Substitutions in a nanobody against bacterial dephospho-CoA kinase

The nanobody covered a mostly helical surface of bacterial dephospho-CoA kinase, where nonpolar side chains lay among charged ones beside a short loop. Every outcome below was judged by scoring the interface of a predicted structure, so neither the structures nor the effects were measured.

Target sequence: MNPTPDDAARIELAPYAIAWPARFKAEHILLRRAFAGAGVVIEHVGSTAVPGLAAKPIVDILLGAPELALIEARIPALEALGYTYVAKHEAVLPERRFFAKPAARPRSVHLHAVVYGSPFWKNHLAFRDALRAHPALAQEYHRLKLDLAARFGEDRERYTEAKAPFIERVLRAIGASSI

Starting nanobody: QVQLVESGGGLVQAGGSLRLSCAASGRKSTKYVMGWYRQAPGKQRELVAAIYSSPRTTYGDFVKGRFTISRGNAKNTVYLQMNSLSVEDTAVYYCAARVGLYEFFSAFDPENYQYWGQGTQVTVSS

Predicted complex (target, then binder):
Amino acid sequence: MNPTPDDAARIELAPYAIAWPARFKAEHILLRRAFAGAGVVIEHVGSTAVPGLAAKPIVDILLGAPELALIEARIPALEALGYTYVAKHEAVLPERRFFAKPAARPRSVHLHAVVYGSPFWKNHLAFRDALRAHPALAQEYHRLKLDLAARFGEDRERYTEAKAPFIERVLRAIGASSI
Amino acid sequence: QVQLVESGGGLVQAGGSLRLSCAASGRKSTKYVMGWYRQAPGKQRELVAAIYSSPRTTYGDFVKGRFTISRGNAKNTVYLQMNSLSVEDTAVYYCAARVGLYEFFSAFDPENYQYWGQGTQVTVSS
């Protein structure tokens, strides 16, 4: 099962928008306040964090905390900011706490809250950084996503599984995986 | 919650074959990514093979076509057919599993697996 919650019925990509980094900056301010004193790190990740890369128009935010309990303690504050806590995928991905905003669909922000330095944390940042540093690699990923969306656009799980070989190859090449 | 039970290890002559099996118990309706790791004395654990919930497979580079991972009819059991064994294949072989797949999963990262078996010894004699 794909642990990406709130899937649309069909995968559709939008052209890169400068509004995506701007939206991240706005959310970052609110999240810093909600997690004041908790020692968190907050990053823009996913395809919306790679200039020029088409993506689903959902800003992915990665939050790293010292432990999951700190994240759980902030659920009411996140809900006050308009996030909805989505727990249904925790059986597959127990190391992540996931939130989506706004409560009504369509969602525009996904918040992935994890332990700082965990494999989820490291791999998302490493992949983002590789695509930012290597435009040819980002273009390859773009073409792959377009092909997979055309072939598996109604099957989120198959779409995600079909991306995995590319993502794994990139992560292995840069040595981001823990051993 | 999930327990992995390996079997099929033992002593085998170089050039021979051995079949390992691993059964996951607990959450039968859950799709698993399952794999085999091995660890020789003084070395780090390394991926031998993994099989995803779709029947996609991946192998460590050292396998070079000699080993085949497959999934049994019950879907919670995997097999590792090991052919053309050499002394360098001597190790403890561990079954590993993860419930589900997320976008940034790597079969080559042991931290990505949630459950581990106790291991089964494979010894290849010359």
């Amino acid at each position: 099962m794909n642990p990406t919650p709130d899937d649309a019925a069909r995968i559709e990509l939008a052209p890169y928008a400068i509004a995506w980094p701007a939206r991240f900056k706005a959310e970052h301010i609110l999240l810093r306040r909600a997690f004041a004193g908790a020692g968190v790190v907050i990053e823009h990740v996913g395809s919306t964090a790679v200039p020029g890369l088409a993506a689903k128009p959902i800003v992915d935010i990665l939050l790293g905390a010292p432990e999951l309990a700190l994240i759980e303690a902030r659920i009411p504050a996140l809900e006050a900011l308009g996030y909805t806590y989505v727990a249904k995928h925790e059986a597959v991905l127990p190391e992540r706490r996931f939130f989506a905003k706004p409560a009504a669909r369509p969602r525009s922000v996904h918040l992935h809250a994890v332990v700082y330095g965990s494999p989820f944390w490291k791999n998302h940042l490493a992949f983002r950084d590789a695509l930012r540093a290597h435009p040819a690699l980002a273009q390859e990923y773009h073409r792959l996503k377009l092909d997979l969306a055309a072939r598996f656009g109604e099957d989120r799980e198959r779409y995600t599984e079909a991306k995995a070989p590319f993502i794994e190859r990139v992560l292995r090449a840069i040595g981001a995986s823990s051993i | 919650q999930v327990q992995l039970v390996e079997s099929g290890g033992g002593l085998v002559q170089a050039g021979g074959s051995l079949r390992l099996s691993c059964a996951a118990s607990g959450r039968k309706s859950t799709k698993y990514v399952m794999g085999w790791y091995r660890q020789a004395p003084g070395k780090q654990r390394e991926l031998v093979a993994a099989i995803y919930s779709s029947p996609r497979t991946t192998y460590g580079d050292f396998v070079k076509g000699r080993f085949t991972i497959s999934r049994g009819n019950a879907k919670n059991t995997v097999y590792l057919q090991m052919n053309s064994l050499s002394v360098e294949d001597t190790a403890v072989y561990y079954c590993a599993a993860r419930v589900g797949l997320y976008e940034f999963f790597s079969a080559f990262d042991p931290e990505n697996y949630q459950y581990w078996g106790q291991g089964t010894q494979v010894t290849v004699s010359s």

Residues are numbered sequentially along each chain, not by an antibody scheme. Each step was compared with its parent, the best design up to that point.

1. R56→W, in CDR2, left predicted binding about the same. The arginine had rested against target P165, and the broader tryptophan also covered target E161 and A162. The added contact brought no clear benefit, and R56 was retained.

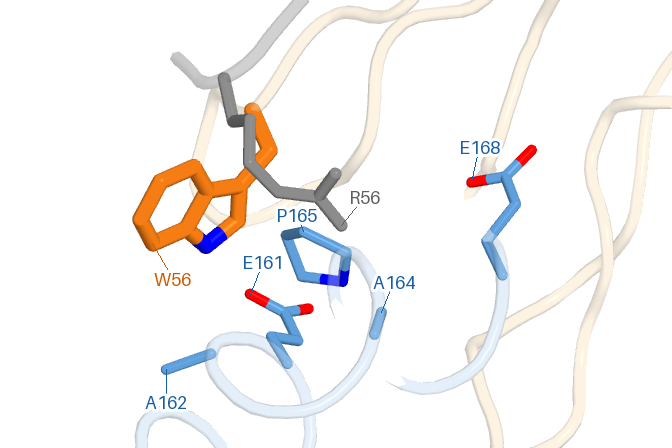
R56→W beside target E161, A162 and P165, with the old side chain in gray, the new one in orange and target residues in blue. Here and below, any dashes link polar atoms that lie close in one sampled model; some don't hold up in repeat predictions, and the text doesn't count them.

2. With L101→Y, in CDR3, predicted affinity was higher. Leucine had packed against target E161, whereas tyrosine reached both E161 and A164. The ring may have covered this helix better, outweighing the loss of a salt bridge from binder K31 to target E157 and a contact from binder E111 to target P119. This variant became the parent.

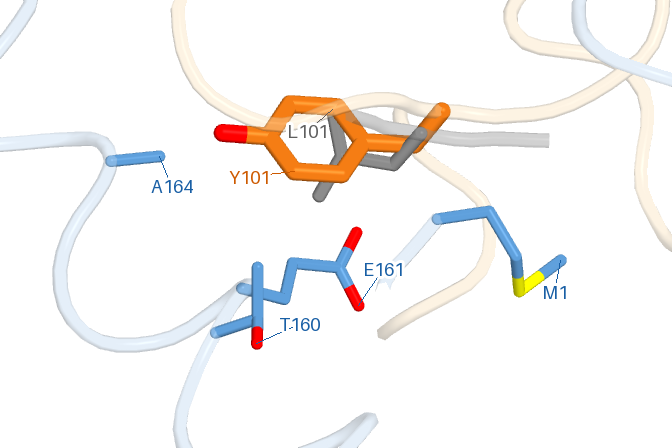
L101→Y with target T160, E161 and A164.

3. The CDR3 pair V99→R and Q114→H had a neutral predicted effect. Valine had sat against target V92, which arginine only grazed, while histidine made closer contact with target P94 than glutamine had. Elsewhere, binder E111 regained target P119, but binder Y101 lost target A164, and a backbone hydrogen bond from binder A107 to target E168 disappeared. Gains and losses may have cancelled, and neither substitution was kept.

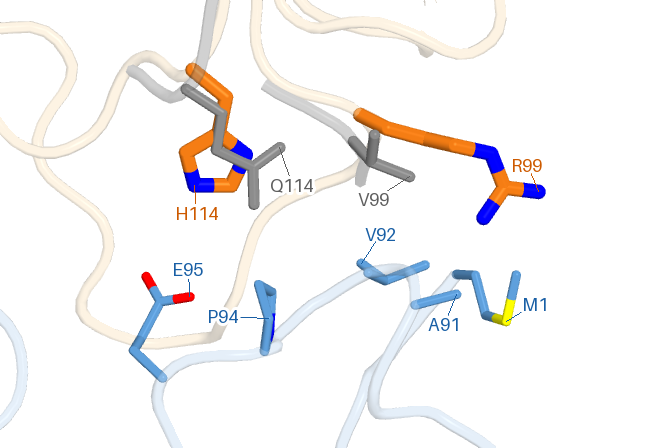
V99→R and Q114→H with target A91, V92, P94 and E95.

4. Y102→K, in CDR3, made predicted binding far weaker. The tyrosine had lain against target L93 and F120, and with lysine the nanobody could no longer be placed reliably. A flexible, charged side chain was probably a poor replacement for a ring on this nonpolar patch. The parent kept Y102.

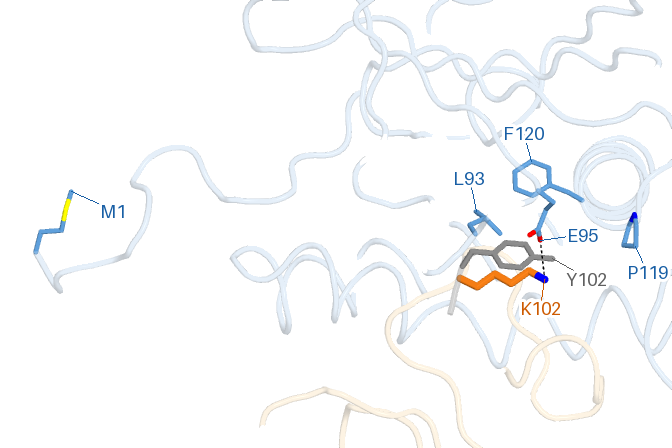
Y102→K with target L93, E95, P119 and F120.

5. The CDR2 substitution T58→P was inferior by the score and was dropped. Both residues only brushed target E168, so the local contacts did not explain the result. Proline restricts the backbone and may have acted indirectly: several contacts changed elsewhere, including the loss of a hydrogen bond from binder R98 to the backbone of target V92.

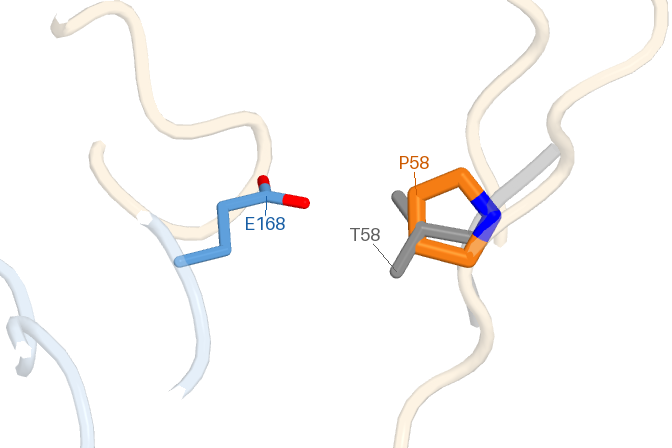
T58→P with target E168.

6. When E103→S and F104→V were made together in CDR3, predicted affinity was far lower. Binder E103 had touched target T160 and formed a salt bridge with target K163. Binder F104 had nestled against target H124, F127 and I167, with its backbone hydrogen-bonded to target N123. The variant had no dependable pose and was discarded. Losing the charge, shortening the nonpolar side chain, or both could have been responsible.

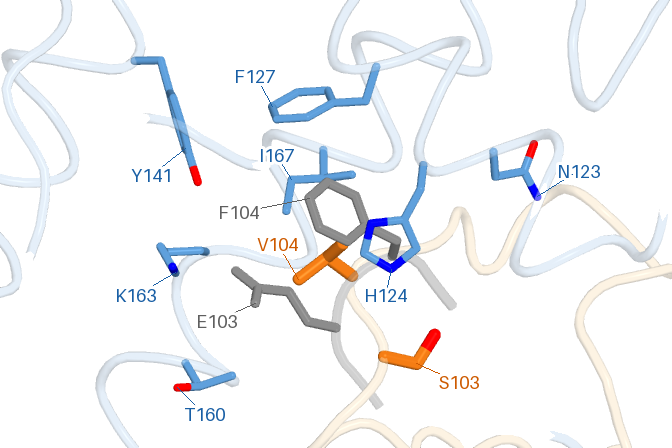
E103→S and F104→V with target N123, H124, F127, T160, K163 and I167.

7. A107→N with F108→L, further along CDR3, had a strongly negative predicted effect. In the parent, the alanine backbone had hydrogen-bonded to target E168, and the phenylalanine had leaned on target R172. Aromatic rings pair well with arginine's flat charged group, but the variant's placement was too uncertain to show new contacts, and neither substitution could be blamed alone. The parent was unchanged.

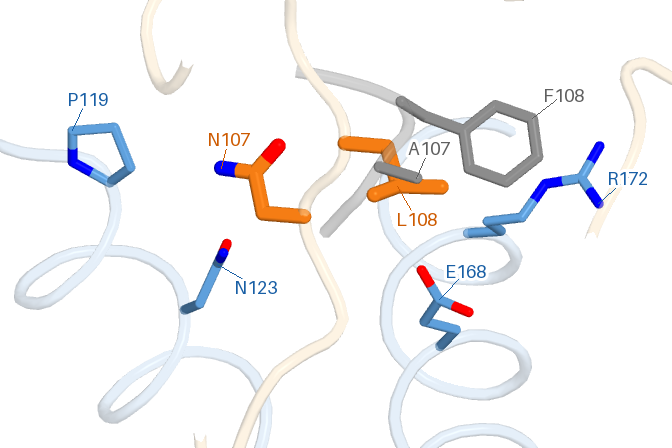
A107→N and F108→L, with the variant laid onto the parent's pose near target P119, N123, E168 and R172.

8. Combining Y52→R in CDR2 with F104→S in CDR3 gave weaker predicted binding. Arginine lost the tyrosine's hydrogen bond to target E168 and only skimmed that helix. Serine preserved the backbone hydrogen bond to target N123 and the contact with target H124, but fell short of target F127 and I167. Either loss could have mattered, and the pair was not carried forward.

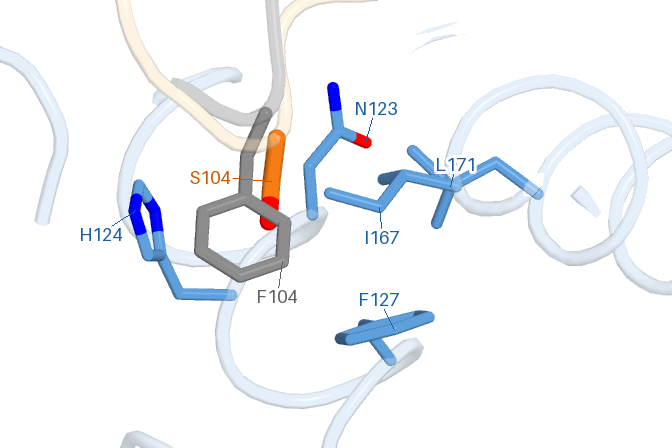
F104→S with target N123, H124, F127 and I167.

9. For F104→H alone, predicted affinity was lower. Histidine kept all of phenylalanine's partners and even added a hydrogen bond to target H124. The likely cost was placing a polar ring against nonpolar target F127 and I167, a penalty that a hydrogen bond need not repay. Histidine was not adopted.

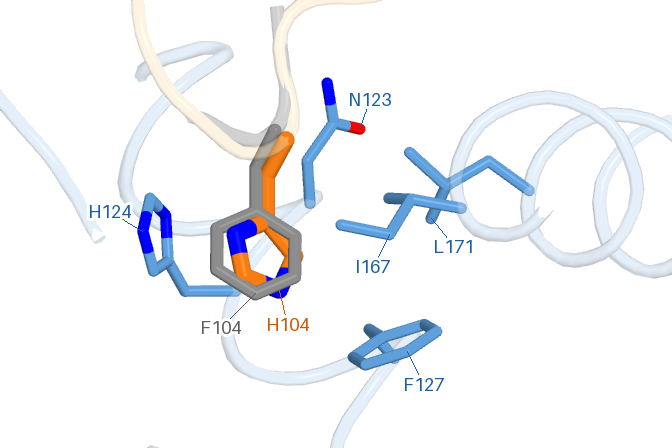
F104→H with target N123, H124, F127 and I167.

10. F104→L was superior by the score. Leucine held the backbone hydrogen bond and packed against target N123, H124, F127 and I167. Around target E168, binder S106 gained a hydrogen bond and F108 a packing contact, while binder Y52 lost its hydrogen bond and R56 its salt bridge. Together with step 9, this suggested that the site favored a nonpolar side chain with enough reach and did not require a ring. L104 joined the parent.

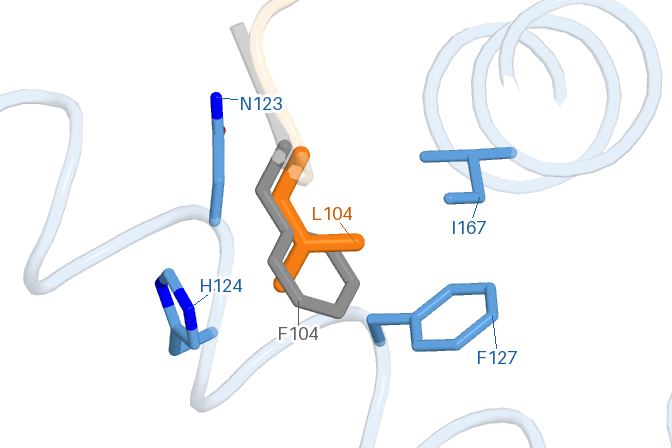
F104→L with target N123, H124, F127 and I167.

11. After S106→F and N112→S, both in CDR3, predicted binding was stronger. Position 106 exchanged a hydrogen bond to target E168 for packing against target L171 and R172, and binder Y52 and T58 now hydrogen-bonded to E168. Position 112 remained at the fringe, near target P119. The contacts pointed toward the phenylalanine, although this step did not separate the two substitutions. Both passed into the parent.

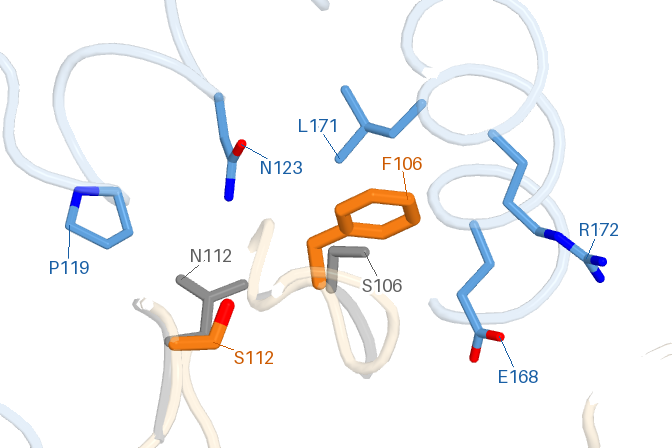
S106→F and N112→S with target P119, N123, E168, L171 and R172.

12. The predicted effect of F106→N was negative. Asparagine still met target L171 but no longer packed against target R172, and the salt bridge from binder D109 to target K122 was lost. Because only one residue changed, the result supported a preference for a large nonpolar side chain here. F106 stayed.

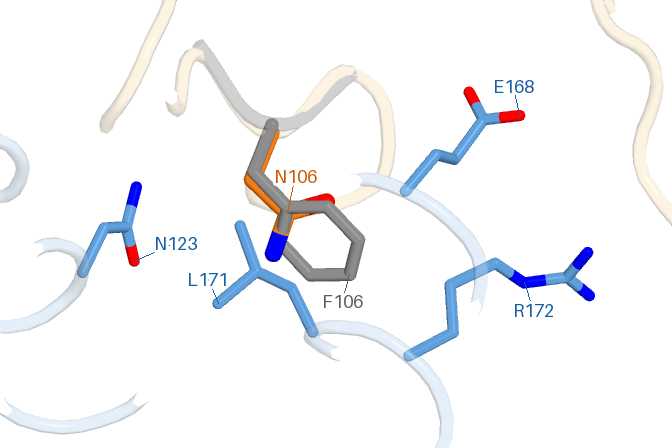
F106→N with target N123, E168, L171 and R172.

13. Y102→I together with F106→D was far inferior by the score. Neither new residue kept a consistent hold on the target, whereas Y102 had engaged target L93 and F120, and F106 target L171 and R172. The nanobody shifted its pose, separating binder T58 from target E168 and binder D109 from target K122. Removing both rings probably released two separate anchors, though their shares of the loss were unknown. The variant was set aside.

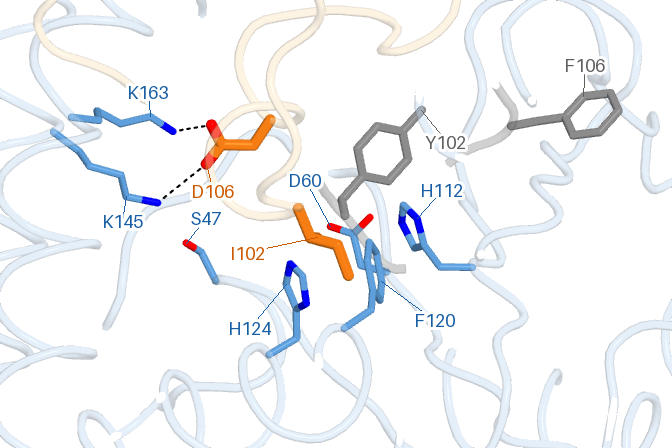
Y102→I and F106→D, with the parent laid onto the new pose among target residues including H112, F120, H124 and K163.

14. R56→I, in CDR2, left predicted affinity essentially unchanged. Arginine had contacted target A164 and P165. Isoleucine instead met target E161, which also gained a hydrogen bond from binder S53. As in step 1, the position appeared to tolerate quite different chemistry, and the parent kept its arginine.

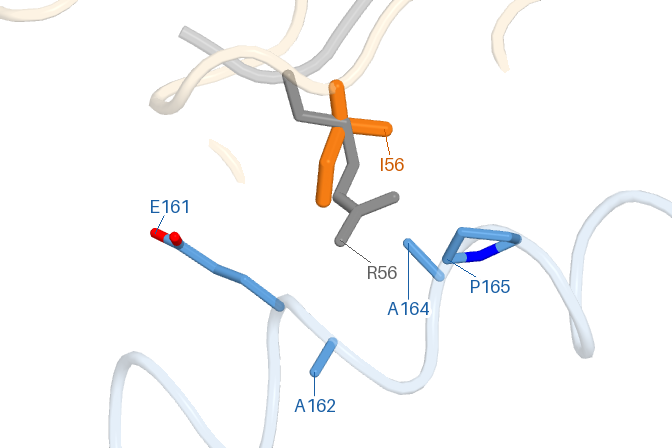
R56→I with target E161, A162, A164 and P165.

15. With D109→Y, in CDR3, predicted binding was much weaker. Tyrosine packed against target N123 but gave up the aspartate's salt bridge to target K122. Binder E111 also lost its bridge to that lysine, and binder Y52 its hydrogen bond to target E168. A new backbone hydrogen bond from binder Y59 to target R172 did not compensate, suggesting that the charge pairing around K122 was important. D109 was retained.

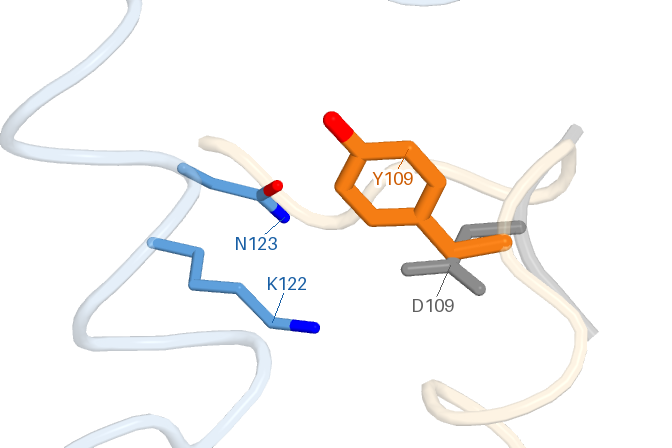
D109→Y with target K122 and N123.

The best design was the one from step 11, carrying L101→Y, F104→L, S106→F and N112→S. Its predicted binding was far stronger than that of the starting nanobody, and its interface was modelled with confidence.

Final nanobody: QVQLVESGGGLVQAGGSLRLSCAASGRKSTKYVMGWYRQAPGKQRELVAAIYSSPRTTYGDFVKGRFTISRGNAKNTVYLQMNSLSVEDTAVYYCAARVGYYELFFAFDPESYQYWGQGTQVTVSS

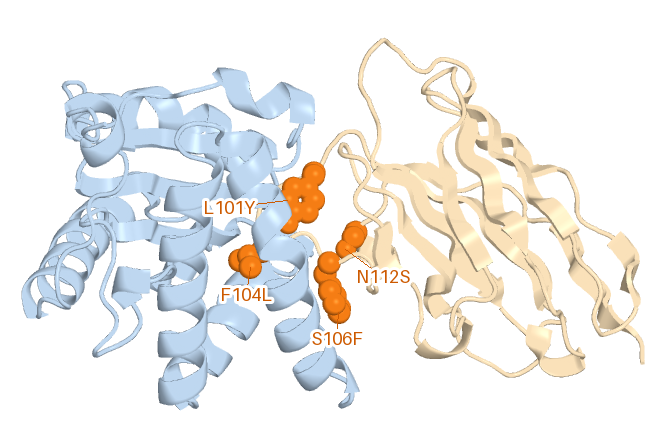
The final complex, with the target in pale blue, the binder in pale orange and side chains that differ from the start as orange spheres.

On this target, the predictions favored an interface carried mainly by CDR3, with large nonpolar or aromatic side chains at several sites. These were tyrosine at 101 against target E161, tyrosine at 102 against target L93 and F120, leucine at 104 against target H124, F127 and I167, and phenylalanine at 106 against target L171 and R172. They also favored an acidic residue at 109, facing target K122.

Binder E103 paired with target K163, F108 lay against target R172, and Y52 hydrogen-bonded to target E168. All three seemed worth preserving, although each was changed only alongside another residue. Position 56, by contrast, accepted arginine, tryptophan or isoleucine about equally.

The predictions disfavored lysine at 102, polar side chains at 104 and 106, tyrosine in place of the charge at 109, and proline at 58. Overall, they rewarded matching each side chain to the chemistry beneath it more consistently than simply adding contacts.